# Designing a minibinder against a Bacillota recombinase

The target is a recombinase from Bacillota, or possibly one domain of it.

Target sequence: MLFIKSVNMLVKDKQEIIATHKDMVKTVFDTSSLENEQLKLEEELNIVADKVNNCINENARKLQDQDEYEKKYTSLVNRFNTVESRLKEVKAAIVNKQARHDEVEYFIEDLKKQDLLTAFDENVWLSMVDYLCVHKDGKVEFTFLDGSVIKIGG

Starting binder, 81 residues: MKKEVDLDNSFIIPYAEEMIEILVELAKEFGFDSITKKLTKNGAKLVFFREDEDEDISEDIAEVIIERLEEKVEEYIKENS

Predicted structure:
């Protein structure tokens, strides 16, 4: 059937897939740019927090227009929230990239052990297939957990 | 245009290979360009897609498609039990 055929095509190409994975570790799974952005955002968050504190302290020490104070304060708090939100996004991106790397590593280890299938295997189905797409012309594309695509049928 | 539908693992996994052929039949019958099946921890997500289509995929159409899928799986169970 289509699944068994797609897995067996994948297994026949396993050595190339394994070699490609070694290259992906250096490129796709590299987090250094995101880690640098995290450091810059953490520094900016500290700077904005200090500005908020200074804004509050100036208002406590000096007579000034309360409408202008509130506008300045709200602007600084909005900037703090924006930086904090971006920082959360960057941290999540790093965690997600690391998780993706681990997922692909498990897939590669499973692929190394996998022999040609002769019957449907639920464990292979659950452990190796990411998704599939059926087309109205009868072709089916299997996308495996490492991103490999096998097109069958039609 | 696309429509997403969630399916339960307990119904799907035992018949995964058969469902591929059923999904091809459904794509042809309802005129979808493609149907994507994404595996999840608790089942699968089906995404029905038609390129450059002005008509919306209604919830009623999605319910009919799922009912047809379930009927074909039940027929398979009956024939193999």
């Amino acid at each position: 059937m289509l699944f068994i055929k797609s897995v067996n095509m994948l297994v026949k190409d396993k050595q190339e897939i394994i070699a490609t994975h070694k290259d992906m570790v250096k490129t796709v799974f590299d987090t250094s740019s995101l880690e640098n952005e995290q450091l810059k955002l953490e520094e900016e968050l500290n700077i904005v927090a200090d500005k908020v504190n200074n804004c509050i302290n100036e208002n406590a020490r000096k007579l000034q227009d309360q409408d202008e104070y509130e506008k300045k304060y709200t602007s600084l708090v909005n900037r703090f929230n924006t930086v904090e939100s971006r920082l959360k996004e960057v941290k999540a991106a790093i965690v997600n990239k690391q998780a993706r790397h681990d997922e692909v590593e498990y897939f590669i280890e499973d692929l190394k052990k996998q022999d040609l299938l002769t019957a449907f295997d639920e464990n292979v189905w659950l452990s190796m297939v990411d998704y599939l797409c059926v087309h109205k012309d009868g072709k089916v594309e299997f996308t495996f957990l490492d991103g490999s695509v096998i097109k069958i049928g039609g | 245009m696309k429509k997403e539908v969630d399916l339960d693992n307990s119904f799907i996994i035992p018949y995964a290979e058969e469902m591929i052929e059923i999904l091809v039949e459904l794509a042809k019958e309802f005129g979808f360009d493609s149907i994507t099946k994404k595996l999840t921890k608790n089942g699968a997500k089906l995404v029905f897609f038609r390129e450059d289509e002005d008509e919306d995929i209604s919830e009623d159409i999605a319910e009919v498609i799922i009912e047809r899928l379930e009927e074909k799986v039940e027929e398979y169970i009956k024939e193999n039990s």

The site on the target combines a largely hydrophobic surface, including Phe3, Phe120, Trp125 and Leu126, with a strand running from Asp130 to His135. The binder's first helix lies on the hydrophobic surface, and its second strand pairs with the target's strand. All structures and binding outcomes here come from a model, not from measurement.

Each mutant is built on the working design, the best so far, and compared with it. Edits are always to the binder.

## The helix and its partner strand

Does phenylalanine in place of Glu17, with leucine in place of Ile35, help or hurt predicted binding?

Result: It hurts badly, and no reliable pose emerges. In the helix, Glu17 hydrogen-bonds to the backbone of the target's Leu2 and Phe3, which a phenyl ring cannot do. That is a plausible cause, but Ile35, whose backbone pairs with the target's Val134, changes too.

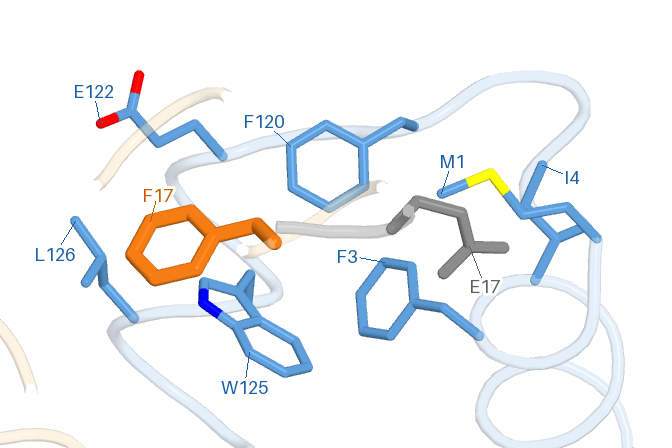
Phenylalanine in place of Glu17 near the target's Met1 and Phe3, with the old side chain gray, the new one orange and target residues blue. The close-ups each come from a single predicted structure, whose polar contacts are dashed; the description keeps to bonds found in a majority of the models.

True or false: methionine in place of Ala16, with phenylalanine in place of Ile20, weakens predicted binding.

Result: True, it is modelled as weaker. Met16 keeps alanine's partners, the target's Phe120 and Trp125. Phe20 still meets the target's Leu132 and Phe142 but trades Val140 for Leu2. The extra bulk may sit poorly on this face of the helix.

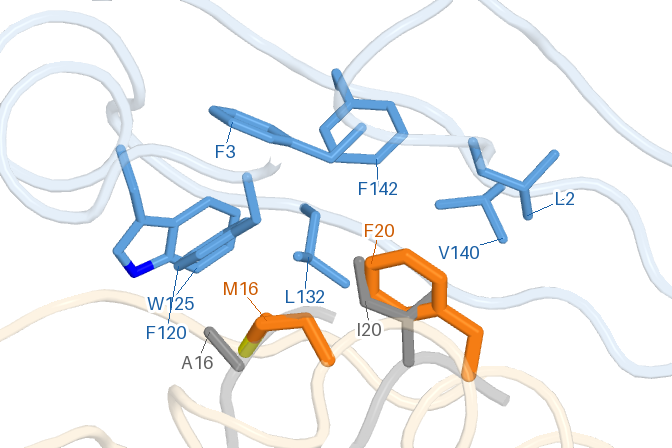
Methionine in place of Ala16 and phenylalanine in place of Ile20, with the target's Phe120, Trp125, Leu132 and Phe142.

Is the target expected to be bound less tightly with aspartate in place of Glu17 and isoleucine in place of Leu23?

Result: Yes, less tightly. The shorter Asp17 retains the target's Met1 and the hydrogen bond to Leu2, but lets go of Phe3. Ile23 touches the target's Val134 as leucine does, though its branching is less suited to a helix. Either edit could be responsible.

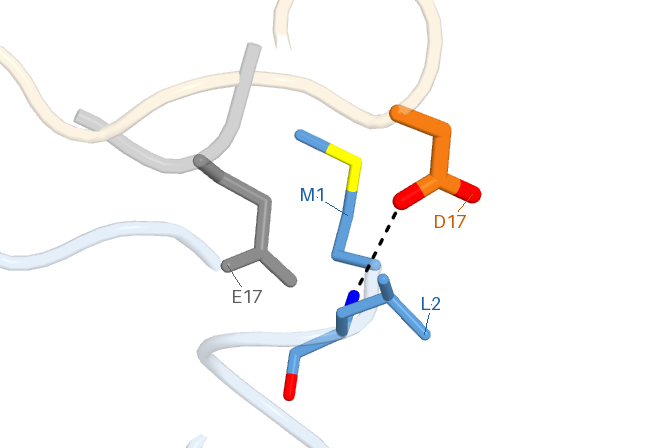
Aspartate in place of Glu17 beside the target's Met1 and Leu2, with the old binder laid onto the new pose.

Is tyrosine in place of Ala27, with glutamate in place of Asp33, predicted to be affinity-enhancing, affinity-reducing or neutral?

Result: Affinity-reducing, and the model cannot place the mutant with confidence. Both original residues meet the target's Lys136, Ala27 by packing and Asp33 through a salt bridge and backbone pairing. Larger side chains may crowd this corner.

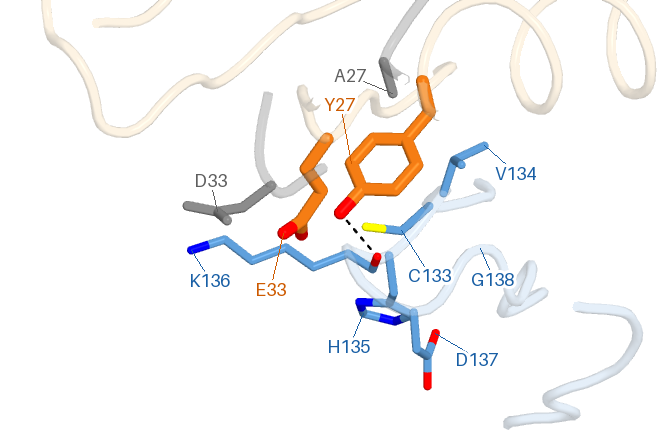
Tyrosine in place of Ala27 and glutamate in place of Asp33, around the target's His135, Lys136 and Asp137.

Is the mutant with aspartate in place of Glu17 and glutamine in place of Leu39 predicted to be the better binder?

Result: Yes, and both edits enter the working design. Asp17 again keeps the target's Met1 and Leu2 while releasing Phe3. At the strand's end, Leu39 packs against the target's Trp125 and Val129 and pairs with Asp130, whereas Gln39 rests on Leu126. A polar tip may suit that edge, but Asp17 has now appeared in both a gain and a loss, and neither edit is isolated.

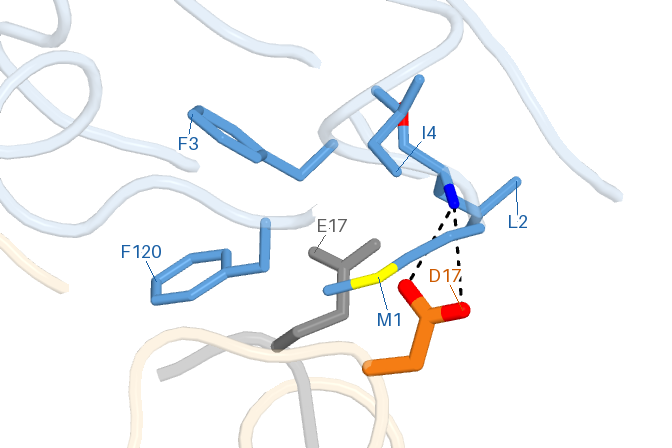
Aspartate in place of Glu17, with the target's Met1, Leu2 and Phe3.

Which label fits the prediction for glutamine in place of Ser34: beneficial, detrimental or neutral?

Result: Neutral, so serine stays. Ser34 touches the target's His135, and glutamine reaches Cys133 as well. An added contact need not improve a design.

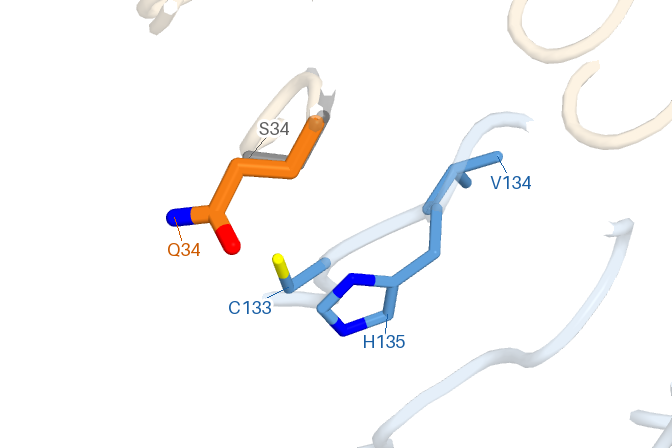
Glutamine in place of Ser34, beside the target's Cys133 and His135.

## The loop before the helix, and the neighboring strand

Does glutamate in place of Tyr15 help or hurt computed binding?

Result: It helps, and Glu15 joins the working design. Tyrosine only grazes the target's Phe120, while glutamate packs against it, and the binder's Pro14 gains a backbone hydrogen bond to the target's Trp125. This lone edit earns the credit, perhaps because it lets the loop settle closer.

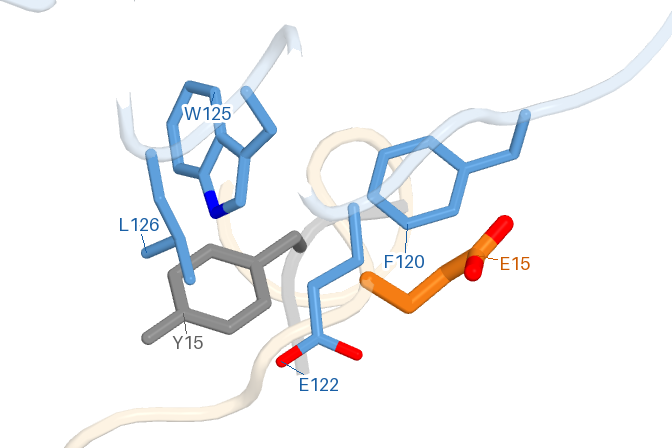
Glutamate in place of Tyr15, near the target's Phe120 and Trp125.

True or false: glutamate in place of Asp17, with isoleucine in place of Ser34, makes a weaker predicted binder.

Result: True. In the current model, Asp17 hydrogen-bonds to the backbone of the target's Met1, Leu2 and Phe3, and the longer glutamate moves along to Leu2, Phe3 and Ile4. Ile34 leaves the target's His135 and pairs with Val134. The whole pose shifts, so these new bonds may come at the expense of overall fit.

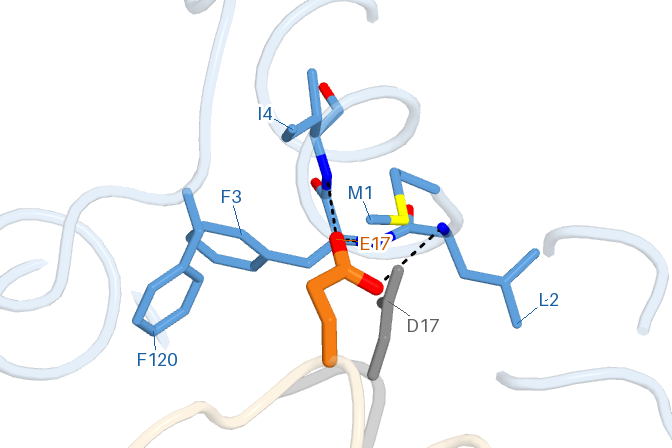
Glutamate in place of Asp17, along the target's Met1 to Ile4.

Does the model expect looser binding with tyrosine in place of Ala27 and alanine in place of Gln39?

Result: Yes, much looser. Gln39 now hydrogen-bonds to the backbone of the target's Leu126, which alanine's methyl group cannot do and scarcely reaches. Tyr27 keeps contact with the target's Lys136, but the binder's Lys28 loses it. Either end of the interface could explain the drop.

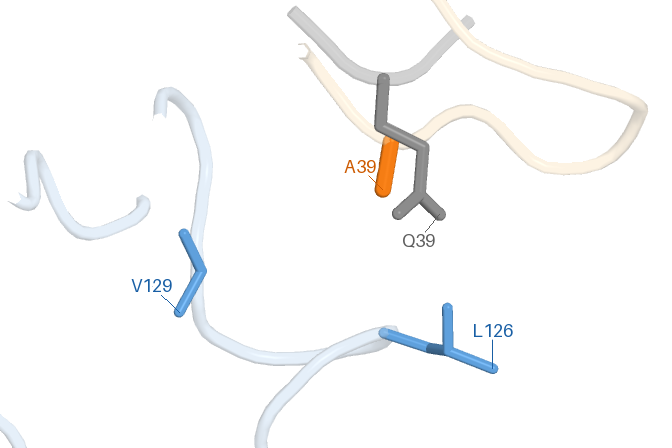
Alanine in place of Gln39, near the target's Leu126 and Val129.

How does methionine in place of Glu15, with leucine in place of Gln39, classify for predicted affinity: enhancing, reducing or neutral?

Result: Strongly reducing. Met15 gives up the target's Phe120 and finds no lasting partner. Leu39 packs against the target's Trp125 and Leu126 but forfeits glutamine's hydrogen bond. Hydrophobic contacts gained elsewhere evidently fail to compensate.

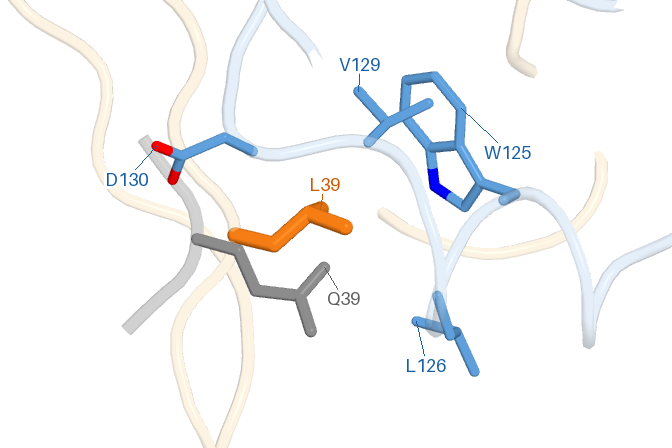
Leucine in place of Gln39, beside the target's Trp125 and Leu126.

Is phenylalanine in place of Pro14, with tyrosine in place of Thr36, predicted to give a better binder?

Result: No, a far worse one. Pro14 rests on the target's Glu122 and bonds through its backbone to Trp125, while Phe14 merely brushes Phe120 and Trp125. Tyr36 adds the target's Cys133 to threonine's contact with Tyr131. Losing proline's rigidity may unsettle the loop, though the tyrosine cannot be cleared.

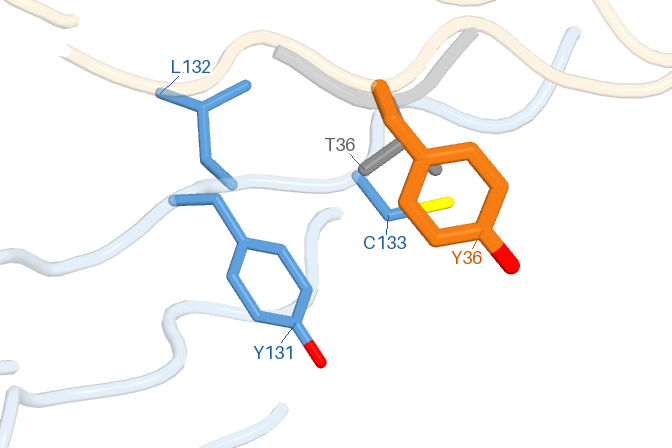
Tyrosine in place of Thr36, with the target's Tyr131 and Cys133.

## The strand pairing and the start of the helix

Choose a predicted label for lysine in place of Ile35 with valine in place of Lys37: beneficial, detrimental or neutral?

Result: Severely detrimental. The backbones of Ile35 and Lys37 pair with the target's Val134 and Leu132. In the mutant, those bonds pass to the binder's Ser34 and Thr36, Lys35 lies against the target's Tyr131 and Cys133, and Val37 has no stable contact. The strand appears to slip by a residue, perhaps to keep Lys35's charge away from the hydrophobic face.

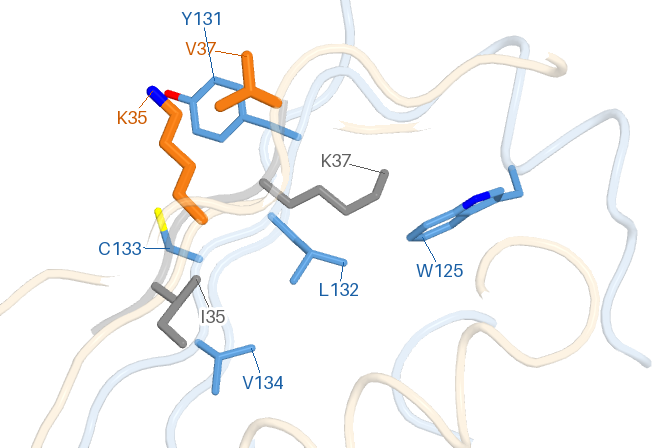
Lysine in place of Ile35 and valine in place of Lys37, along the target's Tyr131 to Val134.

Is valine in place of Thr36 expected to help or hurt?

Result: Neither, and threonine remains. Valine keeps the target's Tyr131 and adds Cys133. The two side chains have similar shapes and both suit strands, so the hydroxyl seems dispensable.

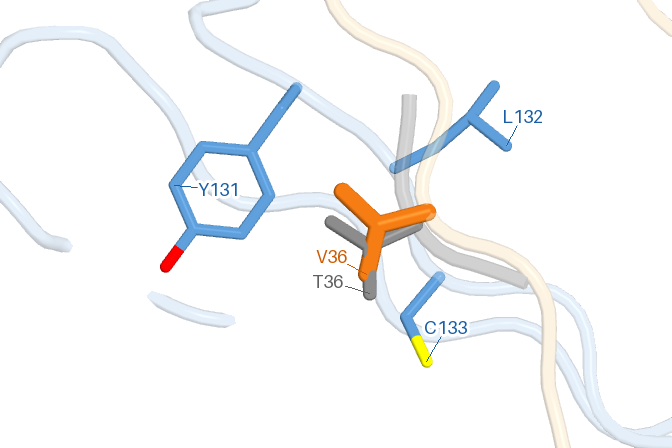
Valine in place of Thr36, next to the target's Tyr131 and Cys133.

True or false: serine in place of Asp17 lowers modelled affinity.

Result: True, and this time position 17 changes alone. Serine loses the hydrogen bonds to the target's Met1, Leu2 and Phe3, keeping only a faint touch on Met1. It probably lacks the reach and charge that let a carboxylate engage backbone amides.

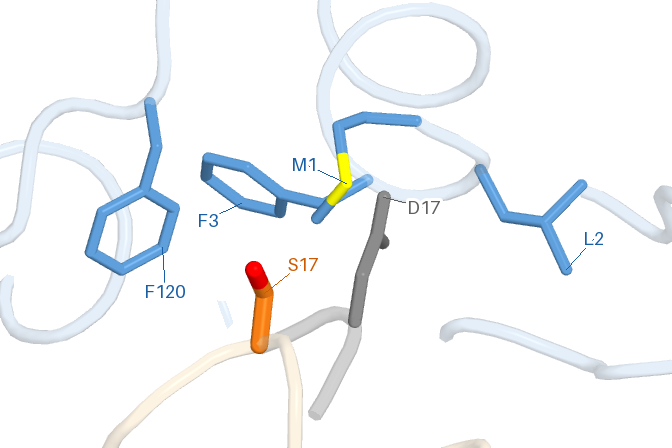
Serine in place of Asp17, near the target's Met1, Leu2 and Phe3.

Will predicted binding be less tight with aspartate in place of Phe32 and arginine in place of Lys38?

Result: Yes, far less, with no dependable pose. Lys38 forms a salt bridge with the target's Asp130 and lies against Tyr131, roles arginine could in principle fill. Phe32, in a loop, hardly meets the target's Lys136. The contacts do not explain this loss, though Phe32 might support the binder's own fold.

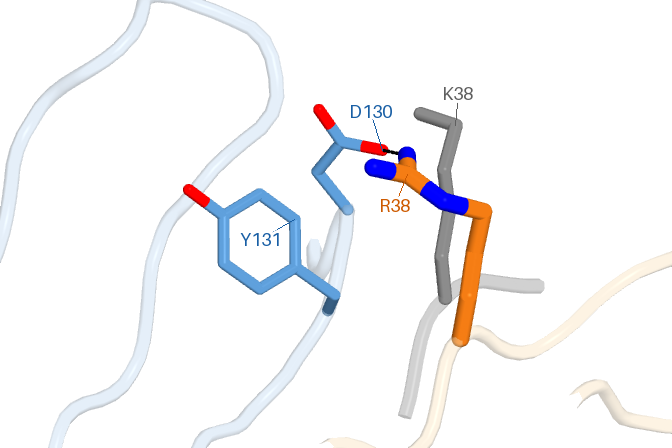
Arginine in place of Lys38, with the target's Asp130 and Tyr131.

Is proline in place of Ala16, with methionine in place of Lys37, computed to enhance affinity, reduce it or leave it alone?

Result: It enhances affinity, and both edits are kept. Pro16 adds the target's Phe120 to alanine's contacts with Phe3 and Trp125, and proline is well tolerated at the start of a helix. Met37 preserves the backbone pairing with the target's Leu132 and packs against Leu132 and Trp125. Together they plausibly fill the hydrophobic surface better, even though the binder's Pro14 loses its hydrogen bond.

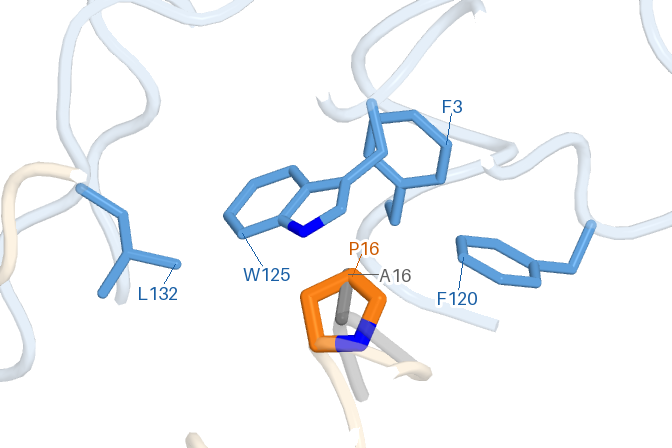
Proline in place of Ala16, among the target's Phe3, Phe120 and Trp125.

## The whole interface

That mutant is the best design overall, with a confidently modelled interface and far better predicted binding than the start. It carries Glu15, Pro16, Asp17, Met37 and Gln39.

Final sequence: MKKEVDLDNSFIIPEPDEMIEILVELAKEFGFDSITMKQTKNGAKLVFFREDEDEDISEDIAEVIIERLEEKVEEYIKENS

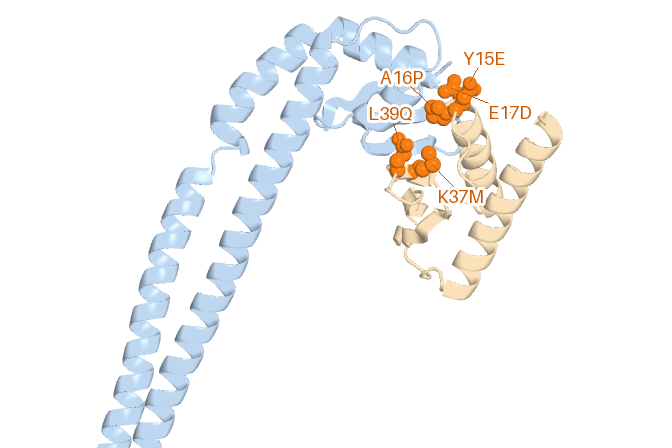
The final complex, with the target pale blue, the binder pale orange and side chains that differ from the start as orange spheres.

What does this target want? Along the binder's helix, the predictions favor compact nonpolar side chains: Pro16 against the target's Phe3, Phe120 and Trp125, Ile20 against Leu132, Val140 and Phe142, and Leu23 and Val24 against Val134. They also favor glutamate at binder position 15 and a carboxylate at 17, aspartate in the best design, facing the target's N-terminal backbone.

Along the strand, they favor backbone pairing of the binder's Asp33, Ile35 and Met37 with the target's Lys136, Val134 and Leu132, with nonpolar side chains at 35 and 37. The binder's Asp33 and Lys38 supply salt bridges to the target's Lys136 and Asp130, and Gln39 closes the strand beside Trp125 and Leu126. Glutamine at 34 and valine at 36 are tolerated without benefit.

The predictions argue against serine at 17 and against shifting the strand pairing. They also discourage aromatic rings at 14, 17, 20, 27 and 36, charges at 32 and 35, and a nonpolar residue at 39, although these warnings all rest on paired edits.